# Mutating a minibinder against a phage tail protein

The target was a phage tail protein with this sequence: MAKSLKELALAKMSGFRHKIITVPEWDGVKVVLREPSGEGWLRWQEIAKSGADEEGEVSVSEKAHRNLCADVVLFIDVLCDTNKQPVFSVDEEDQVREIYGPVHSRLLKQALDLINSADEAREKSQPPA

The starting minibinder had this sequence: SEYMERLARRFIREFKEFRRKNPKASREEVRRFIRRFMRRHRGPHFNPYNRNQMFMFLYYMRQLGELTPKDREEILDIMMEEVEAAEARARQ

A model of the two together, with the target as the first chain:
Amino acid sequence: MAKSLKELALAKMSGFRHKIITVPEWDGVKVVLREPSGEGWLRWQEIAKSGADEEGEVSVSEKAHRNLCADVVLFIDVLCDTNKQPVFSVDEEDQVREIYGPVHSRLLKQALDLINSADEAREKSQPPA
Amino acid sequence: SEYMERLARRFIREFKEFRRKNPKASREEVRRFIRRFMRRHRGPHFNPYNRNQMFMFLYYMRQLGELTPKDREEILDIMMEEVEAAEARARQ
Repeated sequence: MAKSLKELALAKMSGFRHKIITVPEWDGVKVVLREPSGEGWLRWQEIAKSGADEEGEVSVSEKAHRNLCADVVLFIDVLCDTNKQPVFSVDEEDQVREIYGPVHSRLLKQALDLINSADEAREKSQPPA
Repeated sequence: SEYMERLARRFIREFKEFRRKNPKASREEVRRFIRRFMRRHRGPHFNPYNRNQMFMFLYYMRQLGELTPKDREEILDIMMEEVEAAEARARQ
């Protein structure tokens, strides 16, 4: 199973924290969650900035829709199969948004928690200040 | 993470108080406020100059939904500029 240095450096999981999760709601399938990539954050950022030019208050419904859109783009970025390939492409954003619910929200939260996992382990080993 | 969410809540409280006291604060005054906040809270749980941790902080700040879209964009832009400046210094 030797991979070239270039293949290792270009691998989607290169340098990213990730973990395998079993999803009971999906018949116990195993997925790989990865911390968000720079590209995932850039897509999130575009949505996060999308209301700044609007005059006046946006509706609660529009705020909720924008939050959903922002979560969906991050979810697509972090969800991989056990071969570490994306489950969804960016072109499937509308489809994912249509079915986005508590399971997806939970998985996204678990992926975000990877960002600090090594730092949290290091913190627990340090004496209190 | 719970720590990052709590930190975002604290930022929101402090920023709202800053804006109340300084309703016409310039962008540079806002930047100084943000820098002071970032320096004060830099530590093992939060490195605001780590791009992913800064984005996770901004994610929670937005999700809490208590700031105007204009303020959120300004804060996001300023934090991104600060991270980019720090990265540029590290490359030298």

Every structure and binding outcome here is a computed prediction, not a measurement.

## F55M + M56R

Swapping in F55M + M56R left the binder predicted to bind much like the starting design, the first baseline. In the binder's helix 3, Met55 kept the phenylalanine's contacts with target Trp41 and Trp44 and added Gln45. Arg56 still lay against target Leu112 and Ile115, adding a salt bridge to Asp113 and hydrogen bonds to Asn116 and the Leu112 backbone. The cost of taking a charge out of water may have offset those bonds. Neither mutation was kept.

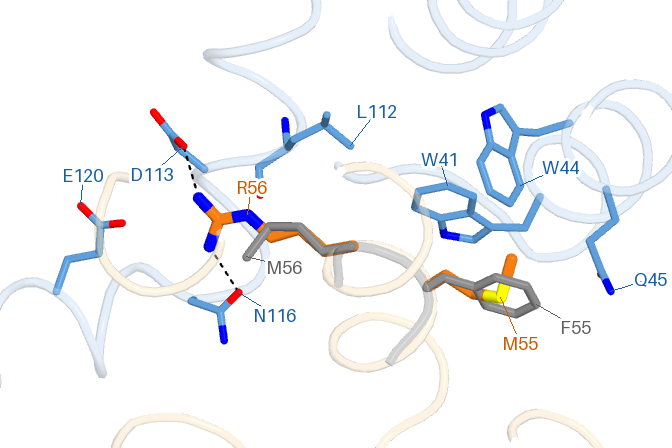
F55M + M56R near target Trp41, Trp44, Leu112 and Asp113, with old side chains gray, new ones orange and target residues blue. Here and below, any dashes link polar atoms that lie close in one sampled model; a bond that most other predictions lack is treated as absent in the text.

## N52D + Y59K

Predicted binding with N52D + Y59K worsened sharply, and the pair was dropped. In the baseline's helix 3, Asn52 hydrogen-bonded to target Trp41 and the Pro36 backbone, while Tyr59 nestled among target Trp41, Trp44, Leu74 and Leu112 and bonded to Asp71. The variant could not be placed reliably on the target. A charged lysine plausibly suited that greasy pocket poorly, though either mutation could have done the damage.

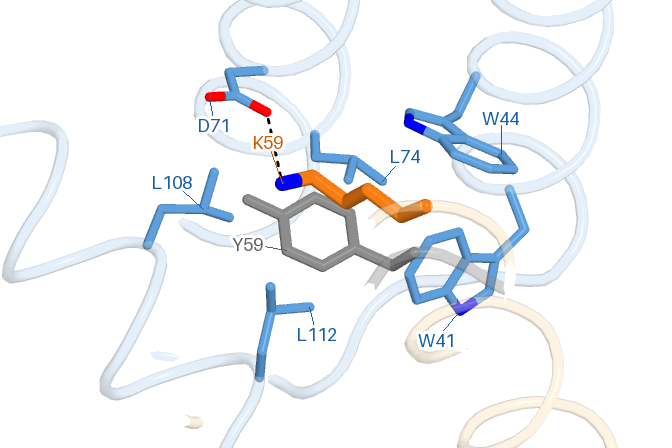
Y59K with target Trp41, Trp44, Asp71, Leu74 and Leu112.

## M56W + M80H

The M56W + M80H variant brought a large loss in predicted affinity and was discarded. Met56 had rested on target Leu112 and Ile115, whereas Met80, in helix 4, only grazed target Gln45. No trustworthy bound structure emerged. A bulky tryptophan may have crowded the interface, but it was not tested alone.

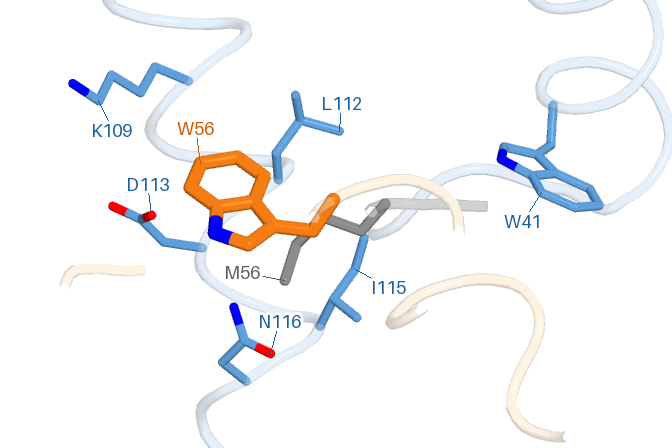
M56W with target Trp41, Leu112, Ile115 and Asn116.

## L76V

According to the model, L76V likely diminished binding, so leucine stayed. From helix 4, Leu76 had reached target Trp44, Gln45 and Lys49, but the shorter valine merely brushed Gln45. Binder Phe55 and Leu58 also lost contact with target Trp44, and binder Ser1 lost its backbone hydrogen bond to target Asp113. The position seemed to need enough reach to support the packing around Trp44.

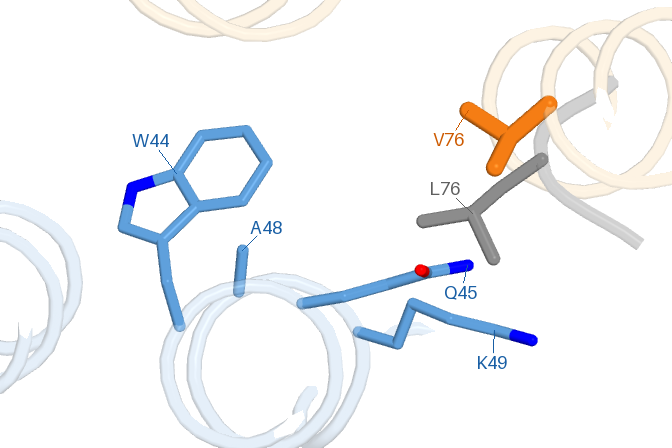
L76V beside target Trp44, Gln45, Ala48 and Lys49.

## P69S + R72F

With P69S + R72F, modelled binding came out far stronger than the baseline's. Both positions lie in helix 4. Arg72 had made no lasting contact, while Phe72 settled onto target Ala48, whose small side chain leaves room for a ring. Position 69 shifted from target Gly51 to Ala52, and binder Asn52 lost its hydrogen bonds to the target.

Covering more nonpolar surface is a reasonable explanation, although the two contributions could not be separated. Both mutations entered the baseline.

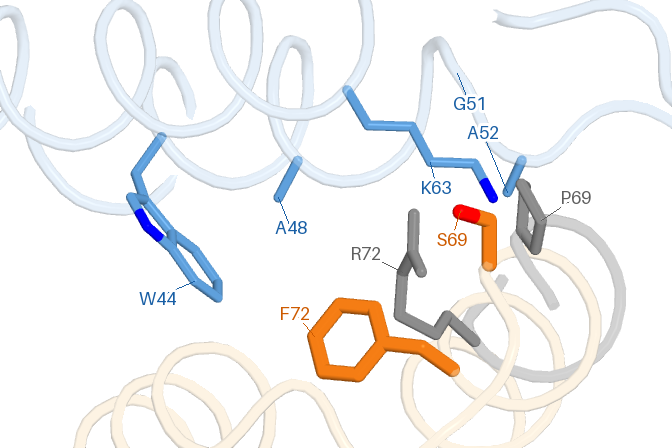
P69S + R72F near target Ala48, Gly51 and Ala52.

## E2R + K70Y

For E2R + K70Y, predicted affinity was similar to the new baseline's, and neither was retained. Position 2, in helix 1, had no stable contact with either charge. Tyr70, in helix 4, skimmed target Ala52, Asp53 and Glu54, where lysine had found no steady partner. Both sites were probably too peripheral to matter much.

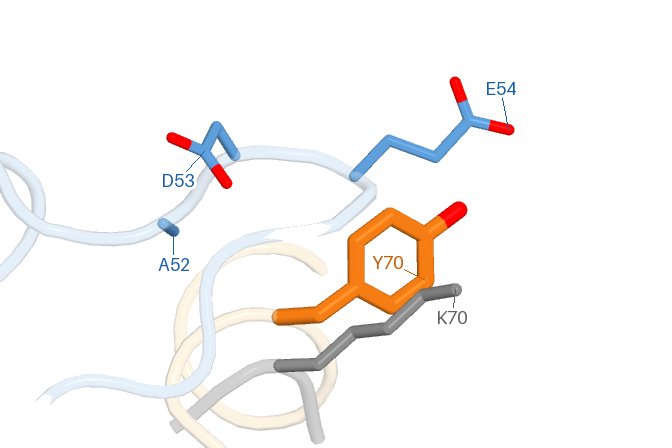
K70Y beside target Ala52, Asp53 and Glu54.

## R62T + M80H

Putting in R62T + M80H gave a binder expected to match the baseline, which stayed unchanged. Arg62, in helix 3, had leaned on target Trp44 and Ala48 and hydrogen-bonded to Asn67 and the Ala48 backbone. Threonine kept only the Trp44 contact, though new hydrogen bonds from binder Asn52 and Ser69 may have compensated.

His80 lightly touched target Leu42 and Gln45. Its tolerance here suggested that M56W had been the larger problem in the earlier pairing.

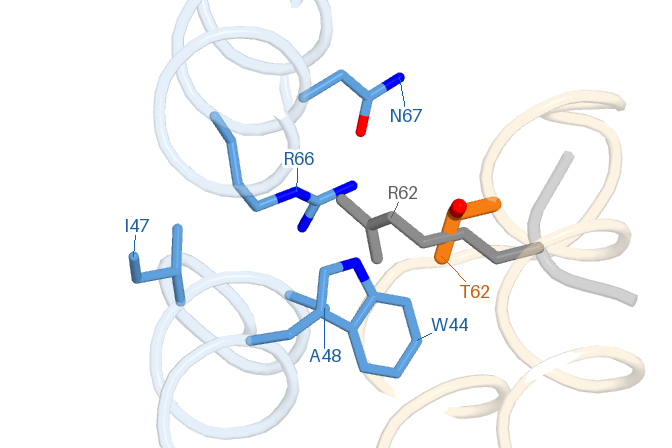
R62T with target Trp44, Ala48 and Asn67.

## Y60R + S69F

Computed binding with Y60R + S69F held steady, and the pair was left behind. In helix 3, Arg60 stayed at the fringe of target Asp113, as tyrosine had. Phe69 spread beyond serine's contact with target Ala52 to Gly51, Val58, Lys63 and Arg66. The contacts did not explain why this wider footprint brought no gain.

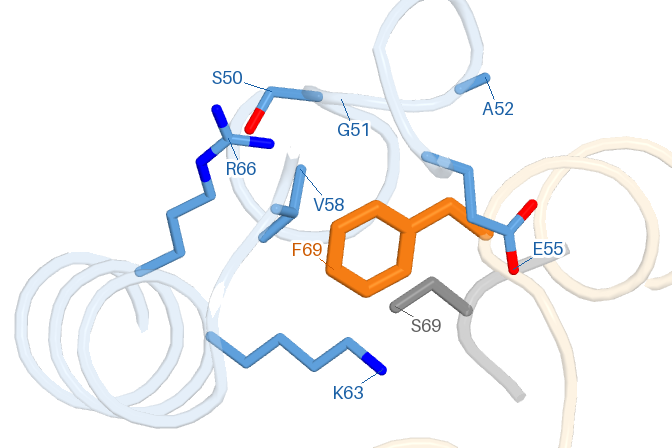
S69F among target Gly51, Ala52, Val58, Lys63 and Arg66.

## M56L + Y59W

The M56L + Y59W variant produced a gain in predicted affinity and became the baseline. Met56 had by then been lying on target Ile115 and Asn116, and leucine took up the wholly nonpolar pair Leu112 and Ile115. Trp59 retained tyrosine's contacts with target Trp41, Trp44 and Leu112 and its hydrogen bond to Asp71, though not the contact with Leu74.

Tryptophan offers a broader ring while still donating a hydrogen bond, and leucine is less flexible than methionine. Either feature could have helped.

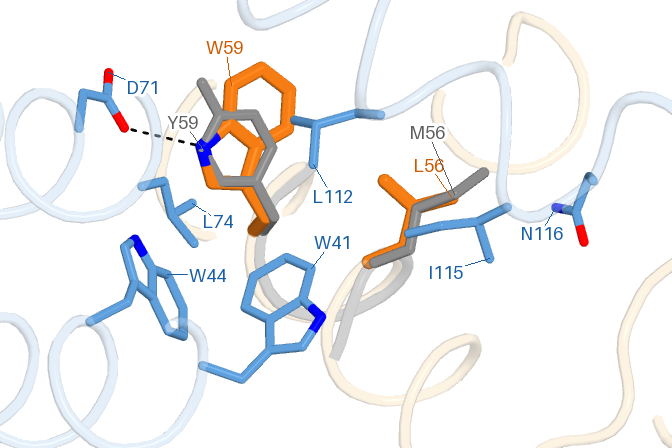
M56L + Y59W with target Trp41, Trp44, Asp71, Leu112 and Ile115.

## R62N

The model indicated that R62N likely enhanced binding, and it was carried forward. Asparagine gave up arginine's packing against target Trp44, Ala48 and Asn67, keeping just a hydrogen bond to Asn67. Elsewhere, binder Gln53 gained a hydrogen bond to target Asn116, and binder Ser69 bonded to target Glu57.

Removing a long, charged side chain may have let the surrounding interface settle. Shortening was no guarantee, however, since threonine had brought no gain alongside M80H on an earlier baseline.

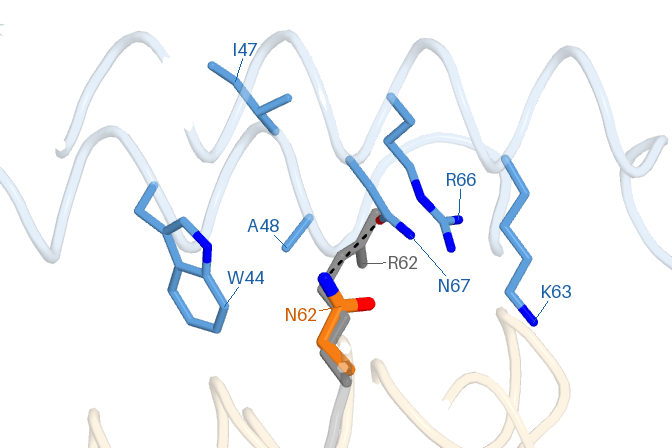
R62N near target Trp44, Ala48, Arg66 and Asn67.

## F72V + M80A

With F72V + M80A, predicted binding came out about equal to the baseline's, and neither was adopted. Val72 made only glancing contact with target Ala48, where phenylalanine had packed, and Ala80 remained marginal to target Gln45. Binder Leu76 picked up Ala48 and a backbone hydrogen bond to Gln45, perhaps making up for the missing ring.

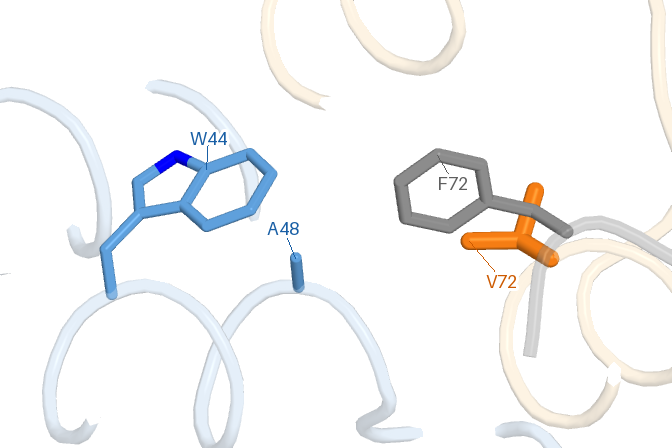
F72V beside target Trp44 and Ala48.

## Y60R

For Y60R alone, computed affinity was similar to the baseline's, so tyrosine remained. Arginine could in principle pair with target Asp113, but like tyrosine it hardly touched that residue, and no salt bridge formed. Binder Gln53 also lost its hydrogen bond to target Asn116, at no evident cost.

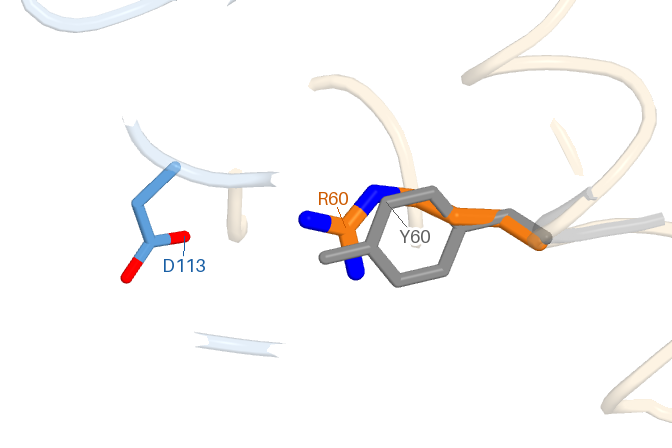
Y60R beside target Asp113.

## M4Y + N52F

Swapping in M4Y + N52F left predicted binding where it was, and the baseline stood. In helix 1, Tyr4 turned methionine's faint contact with target Asn116 into a hydrogen bond. Asn52 had bonded to target Trp41 and rested on Ile115, whereas Phe52 lay against target Phe16, Gly38 and Trp41. The exchange of polar and nonpolar contacts may have been roughly even.

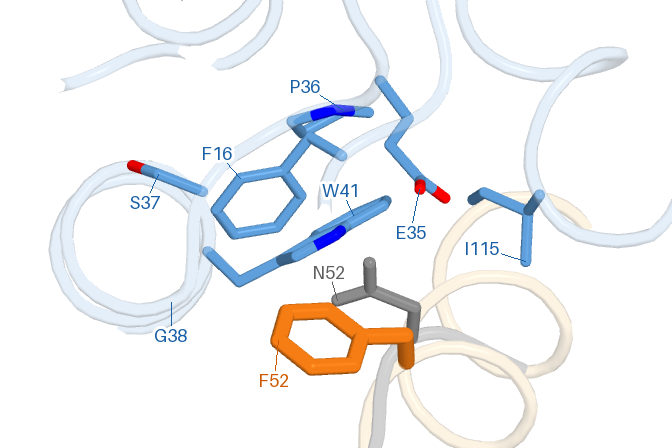
N52F with target Phe16, Gly38, Trp41 and Ile115.

## N62L + T68H

Modelled binding with N62L + T68H held level, and neither was kept. Leu62 replaced asparagine's hydrogen bond with packing against target Trp44, Ala48 and Asn67. In the loop before helix 4, His68 bonded to target Glu57, which threonine had only brushed. Binder Gln53 and Leu67 lost hydrogen bonds to target Asn116 and Lys63, respectively, possibly cancelling those additions.

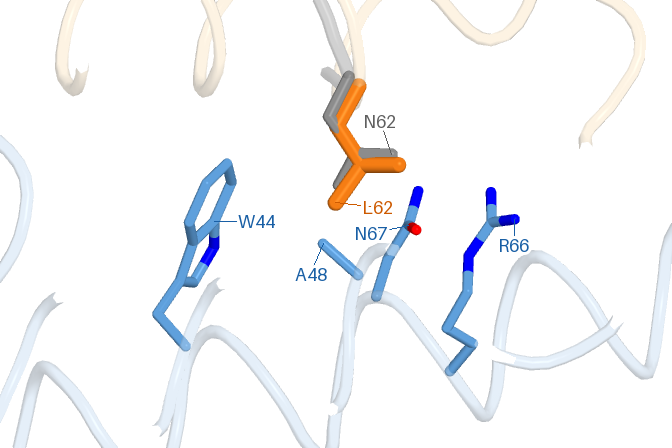
N62L near target Trp44, Ala48 and Asn67.

## Q53M + F72I

The Q53M + F72I variant showed a loss in predicted affinity and was set aside. Gln53, in helix 3, had hydrogen-bonded to target Asn116 and Asp119. Methionine, lacking the amide, only skimmed Ile115 and Asn116. Ile72 meanwhile lost phenylalanine's hold on target Ala48.

Since valine had been tolerated at position 72, the missing amide is a tempting explanation, but neither mutation was isolated.

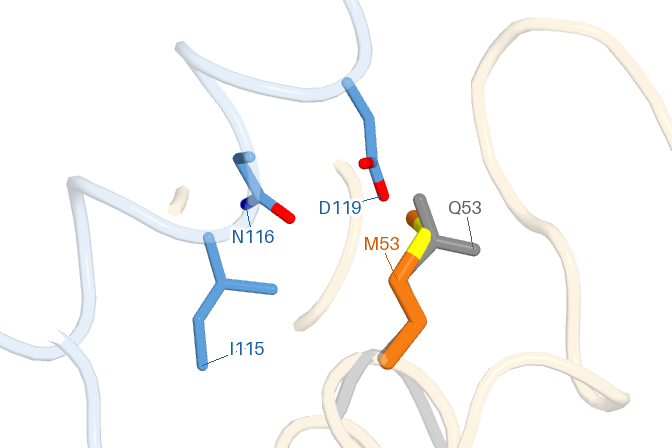
Q53M beside target Ile115, Asn116 and Asp119.

## F55L + L76F

By the model's account, F55L + L76F likely had no effect on binding, and the baseline was retained. Leu55 kept target Trp41 but let go of Trp44 and Gln45, and binder Leu58 also slipped off Trp44. Phe76 preserved leucine's contacts with target Trp44, Gln45 and Lys49, consistent with the idea that valine had been too short there.

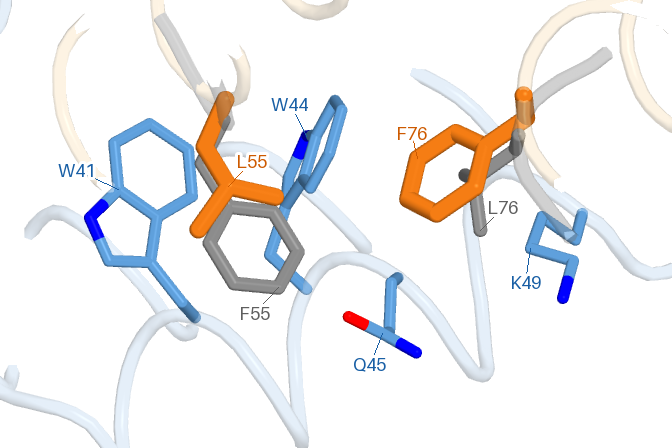
F55L + L76F with target Trp41, Trp44, Gln45 and Lys49.

## L58I

With L58I, expected binding came out about the same as the baseline's, so leucine was kept. Both isomers reached from helix 3 to target Trp44, although binder Phe55 lost its contact with that ring in the variant. Either nonpolar shape appeared adequate.

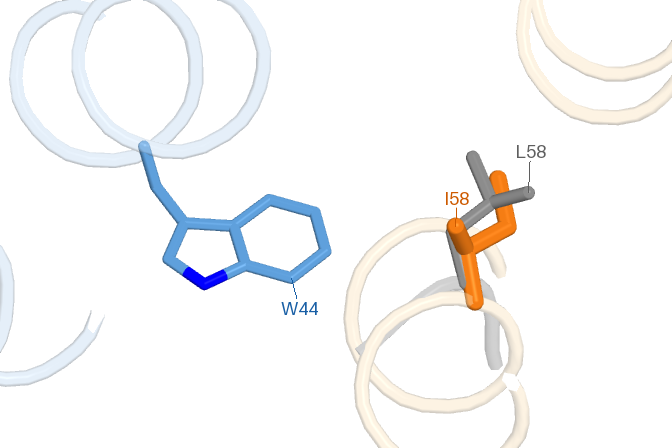
L58I beside target Trp44.

## What this target wants from a binder

The best design combined M56L + Y59W + R62N + P69S + R72F. It was predicted to bind far better than the start, with a confidently modelled interface.

Its sequence was: SEYMERLARRFIREFKEFRRKNPKASREEVRRFIRRFMRRHRGPHFNPYNRNQMFLFLWYMNQLGELTSKDFEEILDIMMEEVEAAEARARQ

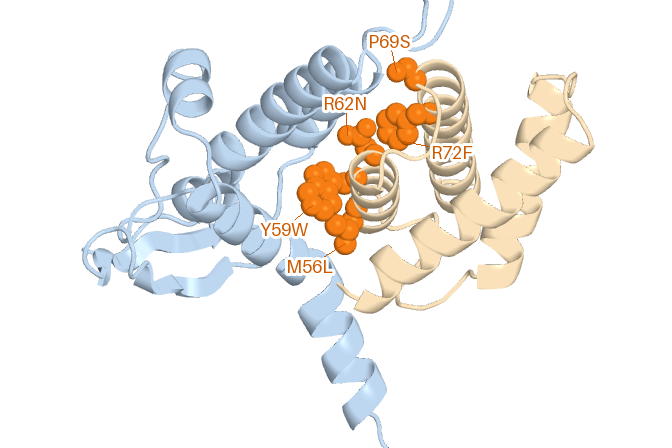
The final complex, with the target pale blue, the binder pale orange and side chains that differ from the start as orange spheres.

The predictions favored a nonpolar core on binder helices 3 and 4. Phe55, Leu58, Trp59 and Leu76 covered the target's Trp41 and Trp44 patch, while Leu56 met target Leu112 and Ile115. Position 59 did well with an aromatic side chain able to donate a hydrogen bond to target Asp71, and position 76 with the reach of leucine or phenylalanine. Ser69 and Phe72 together gave the largest step, near target Ala52 and Ala48, though each could be replaced in some combinations.

Around that core, the models favored neutral amides, with binder Gln53 facing target Asn116 and Asp119, Asn62 facing target Asn67, and Gln63 facing target Asp71. Binder Asp77 added a salt bridge to target Lys49.

The clearest thing to avoid was shortening binder Leu76 to valine. The predictions also disfavored charges at 52 and 59 together, tryptophan at 56 with histidine at 80, and methionine at 53 with isoleucine at 72. Variants that added contacts at the rim, through binder positions 4, 68 or 70, brought no predicted benefit.